Biochemist: Which surface of the target, a DprA winged helix domain-containing protein from Nitrospirota, does this antibody Fv cover?

Structural biologist: Mainly a helical face with neighboring loops and strands. All structures and binding effects here are computed, not measured.

Biochemist: The target is: MVPSPVSLESATLVRDLLSVRRSVTLEQLVALLPELTWNQVFTTVDELSRRGEILLFRRGFTYEVEWSAARPKTFFCVG

The starting Fv is: VH: EVKLLESGPGLVAPSESLSITCTISGFSPSTNAVSWIRQPPGKGLEWLGVIYGRTSNEFNSLFKSRLSITRDNSKSQVFLEMDSLQTDDTAMYYCAKNDIDIDMAYWGQGTSVTVSS VL: EIVMTQSPKFMSTSIGDRVNITCKATQNVGNNLTWYQQKPGQSPQALIFLANRRKTGVPARFTGSGSGTDFTLTINNVKSEDLADYFCLQTSAAPDTFGSGTKLEIK

Structure prediction before any mutation:
């Protein structure tokens, strides 16, 4: 499934919550943002992770979302 | 420059309701979390809750049944409302905002609320 | 709820002394611990964030240490302007909880 574009409002809500709770599970994030659907939250988190603004960790069959304020804005890997 | 200023009724009778306004400059309440904290006279600080973004809230479970946090983004204001006040709700009430890594980095000056007949 | 036990409750000290104030959490809070100073008649002001990082503008004589459940604020070379209440805050899990506070008095 191709993710939908992230709205500015959705990204702002996720950033705002993570500025208060630096590490939450994806399930907790969905529960704390009832104005967003699960798909909107996941799409937002995926996009923010791609931008380097947050860290997304897989833990078994769930995800943990963590604030990444100190993450470098640009970075690349050489294999 | 981030500034927060609390404004409240000062004196409230027992069993009545409290409404406190946090007036904000230097950031938007629609895109930033605002926390509420109180400090009873001569005592420690109690976290009351936080409003996230546009509509999301978290409350201290001790107050959840009688507490409401709302906002009016056109006025850059956040509101704390508390029902069924008793004398032990007498306190200084603060609103606060995080900085990136610093929890509750910016505090208002506080507003004193006394619950007395 | 994570309870933050802070000690001592009161401390009377002399200019130039070293002061240690401790906070102990009932659950692991990682480094999600902030130390505040509240001078008489003022709002709290942050001193130390993420357990051991000094906020810009805070004198180097304030240091934070610890992680997990045991945290210490150290004030070296106490000065008269350090007369204040000090308290910790955990933000690892809601509800956010403050330590009970330490009143520092200068002889």
């Amino acid at each position: 499934m191709v993710p939908s574009p992230v709205s500015l409002e959705s990204a702002t809500l996720v950033r705002d919550l993570l500025s208060v709770r630096r590490s939450v599970t994806l399930e907790q994030l969905v529960a704390l943002l009832p104005e967003l659907t699960w798909n909107q939250v996941f799409t937002t988190v995926d996009e923010l992770s791609r931008r380097g603004e947050i860290l997304l960790f897989r833990r078994g069959f769930t995800y943990e979302v963590e604030w990444s304020a100190a993450r470098p804005k640009t970075f690349f890997c050489v294999g | 420059e981030v500034k927060l200023l609390e404004s409240g009724p000062g004196l409230v009778a027992p069993s009545e309701s409290l409404s406190i306004t946090c007036t904000i400059s230097g950031f938007s309440p629609s895109t930033n979390a605002v926390s509420w904290i109180r400090q009873p006279p001569g005592k420690g600080l109690e976290w009351l809750g936080v409003i996230y973004g546009r509509t999301s809230n978290e409350f201290n479970s001790l107050f959840k049944s009688r507490l409401s946090i709302t906002r009016d983004n056109s006025k850059s204001q956040v509101f704390l409302e508390m029902d069924s006040l008793q004398t032990d709700d007498t306190a200084m009430y603060y609103c606060a905002k995080n900085d990136i890594d610093i929890d509750m980095a910016y505090w208002g000056q506080g507003t004193s609320v006394t619950v007395s007949s | 709820e994570i309870v933050m036990t802070q000690s001592p409750k009161f401390m009377s000290t002399s200019i130039g002394d070293r002061v240690n104030i401790t906070c102990k959490a009932t659950q692991n809070v990682g480094n999600n611990l902030t130390w505040y100073q509240q001078k008489p008649g003022q709002s709290p002001q942050a001193l130390i964030f993420l357990a051991n990082r000094r906020k810009t503008g805070v004198p180097a004589r304030f240091t934070g240490s610890g992680s997990g459940t045991d945290f210490t604020l150290t004030i070296n070379n106490v000065k008269s302007e350090d007369l204040a209440d000090y308290f910790c805050l955990q933000t690892s899990a809601a509800p956010d909880t403050f330590g009970s506070g330490t009143k520092l008095e200068i002889k």

Numbering is sequential along each chain. Residues marked heavy or light are the antibody's; the rest are the target's.

What's the likely effect of heavy Asp103Asn, in CDR-H3? The starting design has no reliable pose to show contacts.

Structural biologist: Likely a gain in binding, making this the current lead. Heavy Asn103 hydrogen-bonds to the Val20 backbone, perhaps because an amide can donate a hydrogen bond where a carboxylate cannot.

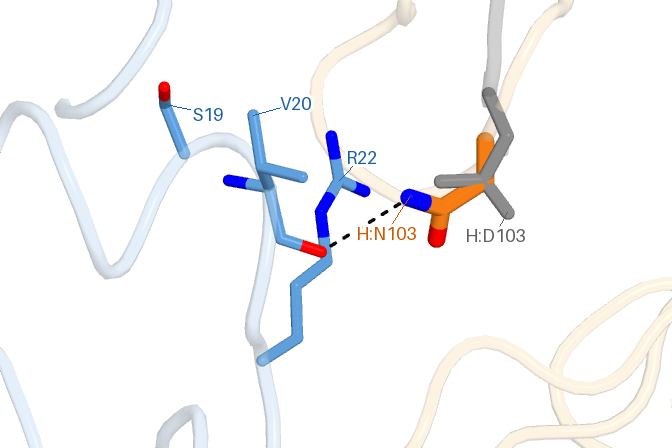
Heavy Asp103Asn near Ser19, Val20 and Arg22, with old side chains gray, new ones orange and target residues blue. These views use one predicted model apiece and draw its polar contacts as dashes; the text follows the consensus of the predictions, so the two can differ.

Biochemist: Heavy Arg54 rests against Leu13, and light Asn32 grazes Arg22 and Ser23. True or false: heavy Arg54Pro + light Asn32Val would outperform the current lead.

Structural biologist: False, it's predicted to underperform. No dependable pose emerges, though proline may strain CDR-H2.

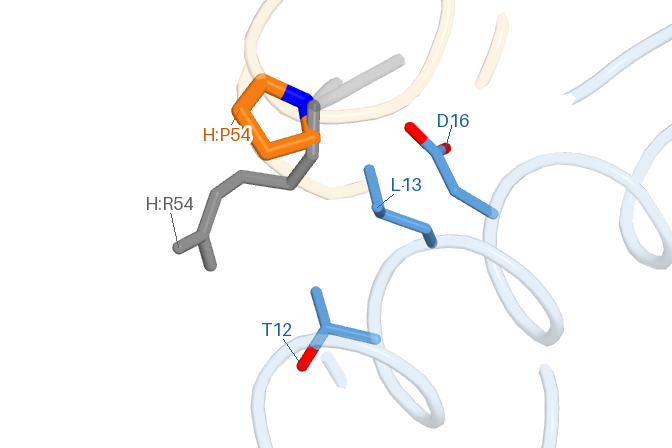
Heavy Arg54Pro, overlaid on the earlier pose, near Thr12, Leu13 and Asp16.

Biochemist: Heavy Val50 brushes Val20, heavy Ser56 has no consistent contact, and light Thr91's backbone bonds to Arg21. Does heavy Val50Phe + heavy Ser56Glu + light Thr91Ala weaken binding?

Structural biologist: Yes, severely in the prediction, leaving the pose uncertain. Phenylalanine might crowd Val20, or glutamate repel Glu35.

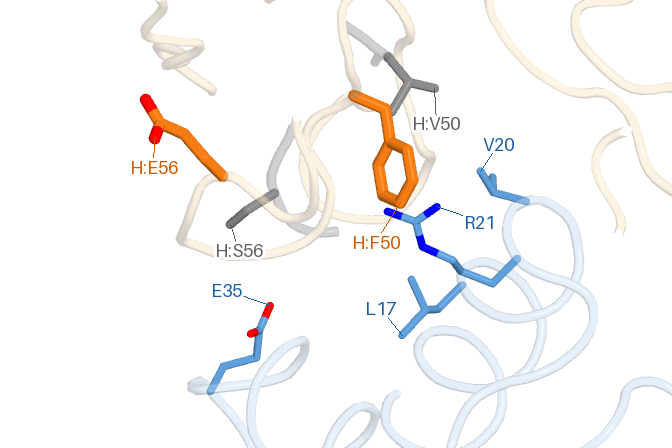
Heavy Val50Phe + heavy Ser56Glu near Leu17, Val20, Arg21 and Glu35.

Biochemist: Heavy Asp101 has a backbone hydrogen bond with Arg22, light Ser92 skims Arg21 and Ser23, and light Ala93 contacts nothing consistently. What should heavy Asp101Val + light Ser92Asn + light Ala93Gly do?

Structural biologist: Likely a large loss, with no trustworthy pose. Removing an acid beside Arg22 is one possible cause.

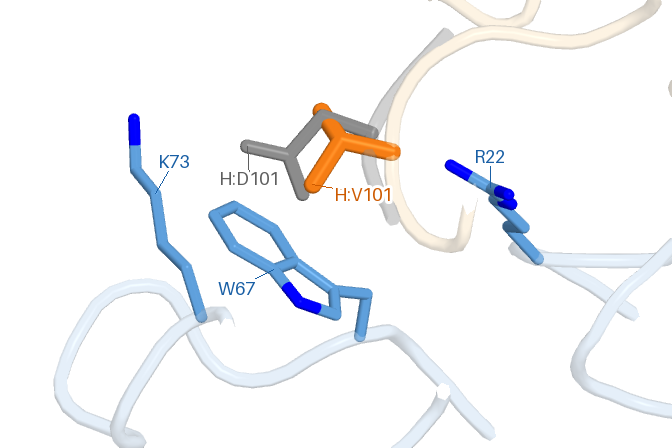
Heavy Asp101Val, overlaid on the earlier pose, near Arg22, Trp67 and Lys73.

Biochemist: True or false: light Asn32Gly, removing the side chain that grazes Arg22 and Ser23, would beat the current lead.

Structural biologist: False, they're predicted to tie, so the lead stays. Glycine loses those touches, while heavy Arg54 gains a backbone bond with Glu35 and heavy Asn98 meets Ser19. The asparagine apparently contributes little at this stage.

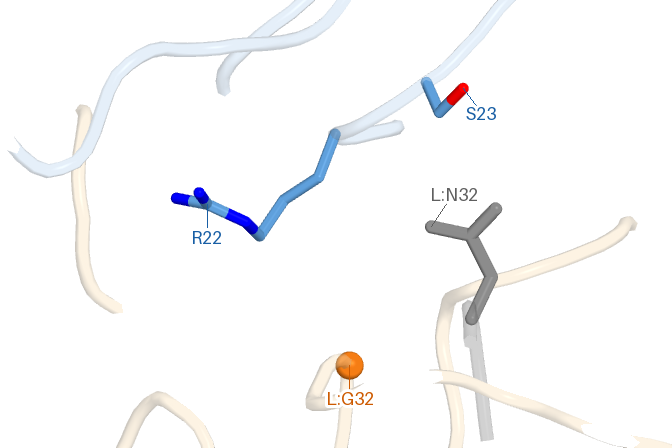
Light Asn32Gly beside Arg22 and Ser23.

Biochemist: Heavy Tyr52 lies against Asp16, Leu17 and Val20; light Ala94 just reaches Arg21. Does heavy Tyr52Gly + light Ala94Ile weaken binding?

Structural biologist: Yes, a steep drop is predicted, without a credible pose. Losing the ring probably uncovers a hydrophobic patch on the helix.

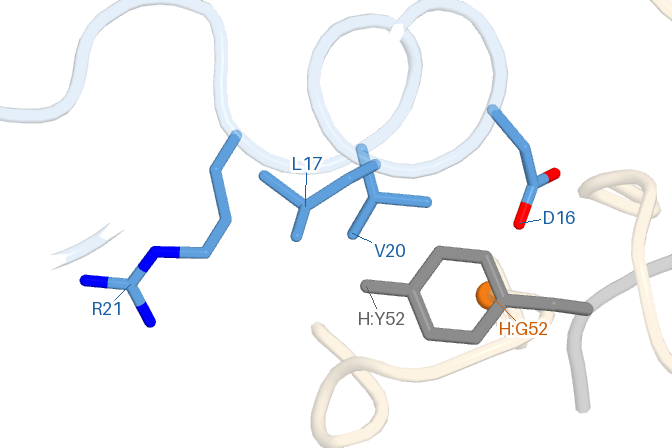
Heavy Tyr52Gly near Asp16, Leu17, Val20 and Arg21.

Biochemist: What's the likely effect of heavy Tyr52Lys + heavy Ile100Asp? That replaces the same ring, plus a residue whose backbone bonds to Arg22.

Structural biologist: Likely a loss, again with the pose unresolved. Lysine is long but charged, and probably a poor substitute against Leu17 and Val20.

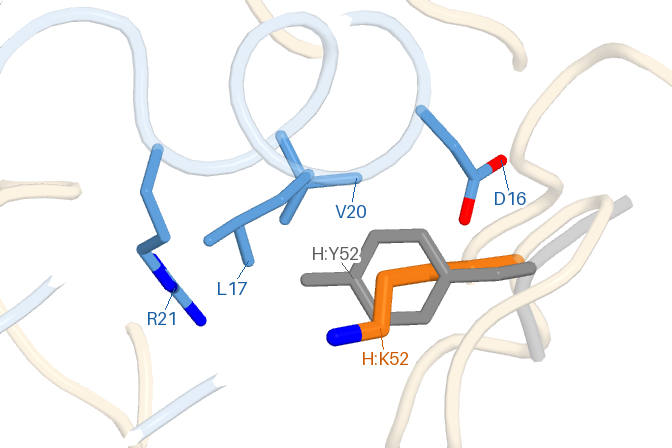
Heavy Tyr52Lys near Asp16, Leu17, Val20 and Arg21.

Biochemist: Heavy Arg54 leans on Leu13; light Gly30 has no lasting contact. True or false: heavy Arg54Lys + light Gly30Lys would outperform the current lead.

Structural biologist: True in the prediction, and both are kept. Heavy Lys54 forms a salt bridge with Glu9, and packs against Glu35 with a backbone hydrogen bond. Light Lys30 brushes Ser23 and Glu64. Elsewhere, heavy Asp101 pairs with Arg22, light Leu50 packs against Arg22, and heavy Val50 against Val20. Better charge pairing may explain the gain, though neither lysine is isolated.

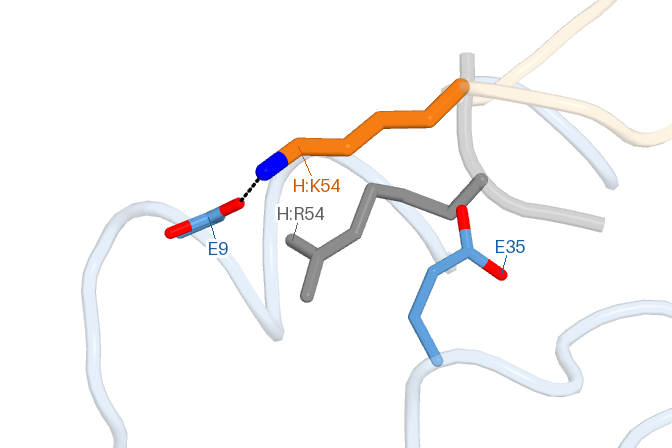
Heavy Arg54Lys near Glu9 and Glu35, with the old binder overlaid on the new pose.

Biochemist: Heavy Ala33's backbone bonds to Asp16, heavy Thr55 skims Pro34 and Glu35, and light Asp96 forms a salt bridge with Arg21. Does heavy Ala33Ser + heavy Thr55Ala + light Asp96Tyr weaken binding?

Structural biologist: Yes, greatly, the model suggests, and no firm pose remains. Tyrosine cannot replace that salt bridge, making it the main suspect.

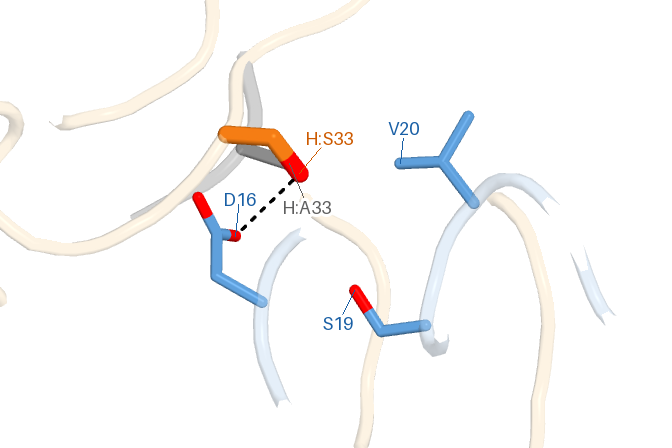
Heavy Ala33Ser near Asp16, Ser19 and Val20.

Biochemist: Heavy Tyr52 covers Leu17 and Val20, and heavy Ser56 now hydrogen-bonds to the Leu32 backbone. What's expected from heavy Tyr52Ala + heavy Ser56Lys?

Structural biologist: Likely a large loss, with no settled pose. Both the ring's packing and the hydroxyl's bond are presumably missed.

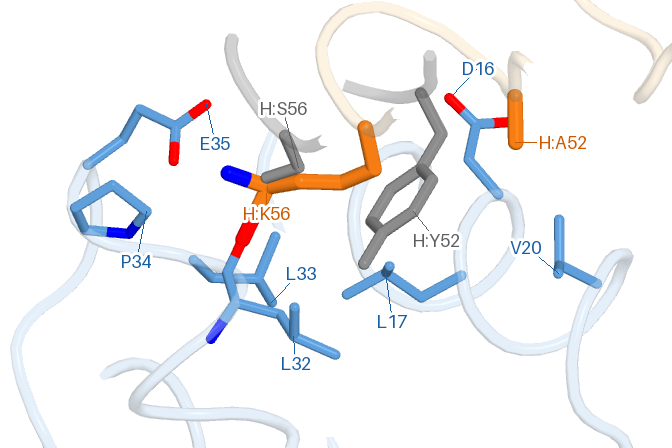
Heavy Tyr52Ala + heavy Ser56Lys near Asp16, Leu17, Val20 and Leu32 through Glu35.

Biochemist: Heavy Ser30 has no regular contact; light Thr91's backbone bonds to Arg21. True or false: heavy Ser30Lys + light Thr91Ala would beat the current lead.

Structural biologist: True, as modelled, so it takes over. Heavy Lys30 makes no steady contact, and light Ala91 keeps the backbone bond, which needs no threonine. Heavy Thr55 and heavy Ser56 gain bonds with Glu35, and light Asn32 with Val20, while heavy Val50's packing on Val20 and heavy Asn103's bond to Ser19 disappear. The benefit looks indirect, and suggests light Thr91Ala wasn't the main problem earlier.

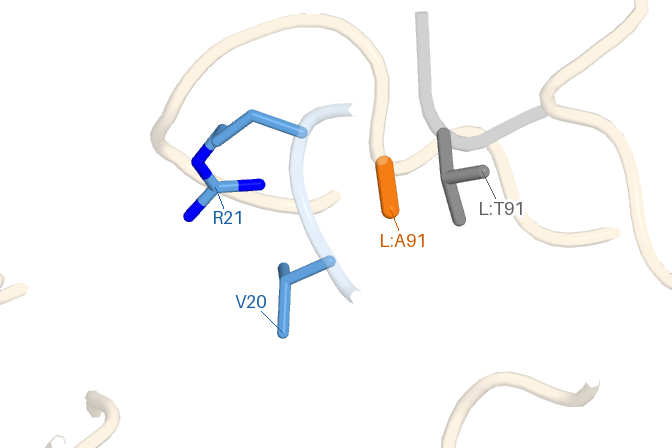
Light Thr91Ala beside Val20 and Arg21.

Biochemist: Heavy Ile100 packs against Trp67; heavy Asp101 holds Arg22 by salt bridge and backbone bond. Does heavy Ile100Pro + heavy Asp101Gly weaken binding?

Structural biologist: Yes, the predicted loss is large. Proline packs against Arg15, Ser19 and Trp67, but glycine merely grazes Trp67. Heavy Asn32 and heavy Tyr52 also lose contacts with Asp16. The new packing seemingly cannot offset the lost anchors.

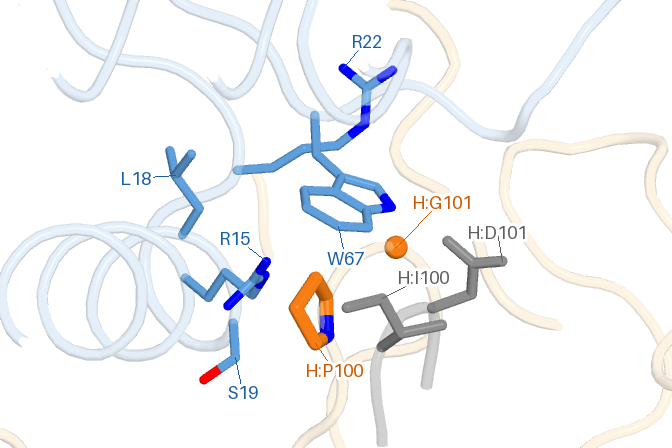
Heavy Ile100Pro + heavy Asp101Gly near Arg15, Leu18, Ser19, Arg22 and Trp67.

Biochemist: Heavy Thr55 bonds to and packs against Glu35, heavy Asn98 brushes Ser19 and Val20, and light Asn31 has no stable contact. What's the likely effect of heavy Thr55Arg + heavy Asn98Leu + light Asn31Asp?

Structural biologist: Likely a gain, and all three carry forward. Heavy Leu98 packs against Asp16, Ser19 and Val20, heavy Arg55 has a backbone bond with Glu35, and light Asp31 stays uninvolved. Heavy Asp101 adds a backbone bond with Ser19 and heavy Asn103 packs against Val20, though light Lys30 loses a bond to Ser23. Leucine plausibly fits the helix better, but the credit can't be separated.

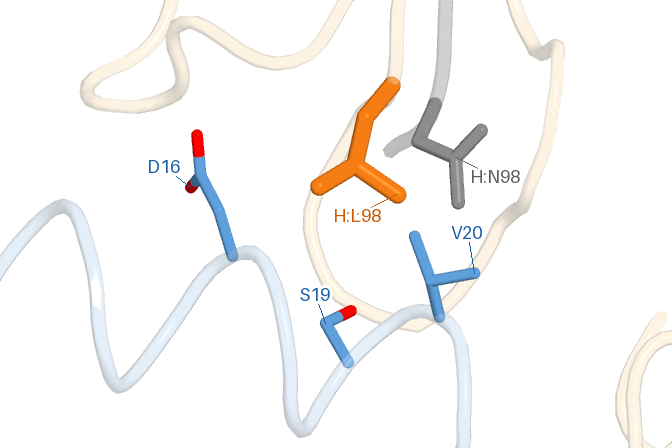
Heavy Asn98Leu beside Asp16, Ser19 and Val20.

Biochemist: Heavy Ile100 now only skims Ser19 and Trp67. True or false: heavy Ile100Pro alone would outperform the current lead.

Structural biologist: False, it's predicted to fall far short. Proline just grazes Ser19, and the pose shifts. Heavy Arg55 gains contacts with Leu17, Leu32 and Leu33, but heavy Asn32 and heavy Ala33 lose their backbone bonds with Asp16. Proline probably reshapes CDR-H3, so it may have hurt the earlier pair too.

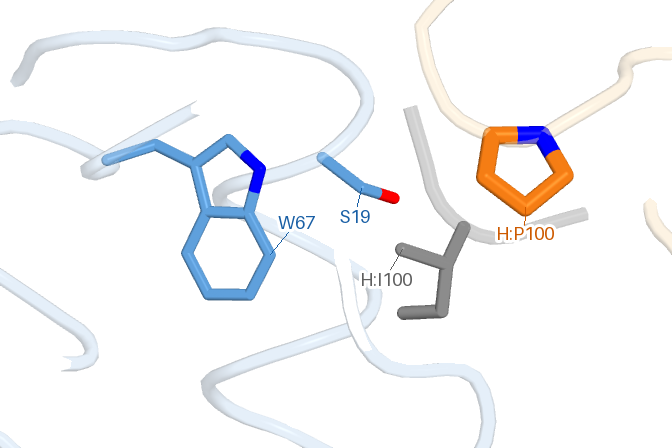
Heavy Ile100Pro near Ser19 and Trp67.

Biochemist: Heavy Val50 brushes Arg21, heavy Gly53 brushes Leu13 and Glu35, and light Ala91's backbone bonds to Arg21. Does heavy Val50Ala + heavy Gly53Asn + light Ala91Asp weaken binding?

Structural biologist: Yes, sharply in the model, with no reliable pose. The former contacts don't reveal which mutation is responsible.

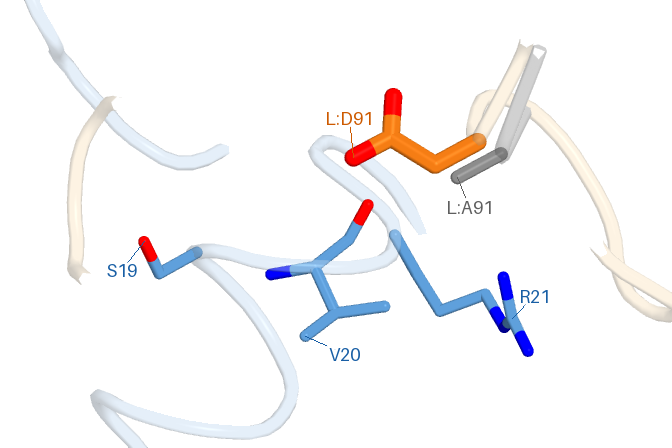
Light Ala91Asp, overlaid on the earlier pose, near Ser19, Val20 and Arg21.

Biochemist: Heavy Pro29 has no persistent contact. What's the likely effect of heavy Pro29Arg?

Structural biologist: Likely no real change, so it isn't kept. The arginine doesn't engage the target either, although heavy Arg55 picks up packing against Pro34.

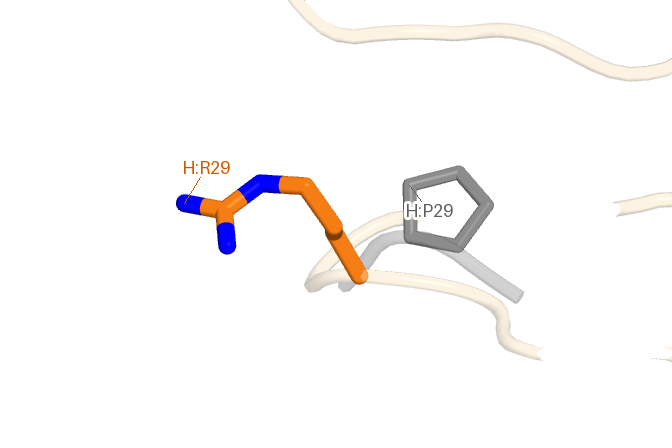
Heavy Pro29Arg, with no target residue close enough to draw.

Biochemist: Which design is best overall?

Structural biologist: The current lead, with a confidently modelled interface and far better predicted binding than the start. It carries heavy Ser30Lys + Arg54Lys + Thr55Arg + Asn98Leu + Asp103Asn and light Gly30Lys + Asn31Asp + Thr91Ala: VH: EVKLLESGPGLVAPSESLSITCTISGFSPKTNAVSWIRQPPGKGLEWLGVIYGKRSNEFNSLFKSRLSITRDNSKSQVFLEMDSLQTDDTAMYYCAKLDIDINMAYWGQGTSVTVSS VL: EIVMTQSPKFMSTSIGDRVNITCKATQNVKDNLTWYQQKPGQSPQALIFLANRRKTGVPARFTGSGSGTDFTLTINNVKSEDLADYFCLQASAAPDTFGSGTKLEIK

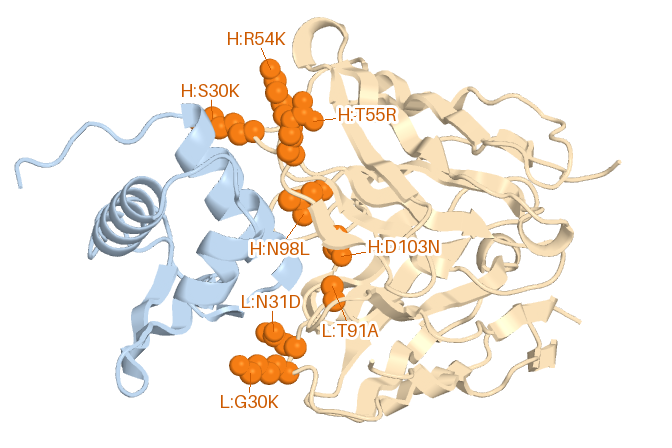
The whole final complex, with the target pale blue, the binder pale orange and changed side chains as orange spheres.

Biochemist: What does this target want from a binder?

Structural biologist: The predictions favor aromatic and aliphatic cover over Asp16 through Val20, from heavy Tyr52 and heavy Leu98, with neutral heavy Asn103 alongside. They favor acids facing the arginines: heavy Glu58 and light Asp96 for Arg21, and heavy Asp101 for Arg22, which light Asn32 and light Leu50 also pack against.

Backbone hydrogen bonds link heavy Asn32 and heavy Ala33 to Asp16, light Ala91 to Arg21, and heavy Lys54 and heavy Arg55 to Glu35. Heavy Ser56's small hydroxyl side chain suits the Leu32-to-Glu35 loop.

They argue most directly against proline at heavy 100. Replacing heavy Tyr52, heavy Ser56, heavy Asp101 or light Asp96 also looks risky, though those were only changed alongside other mutations.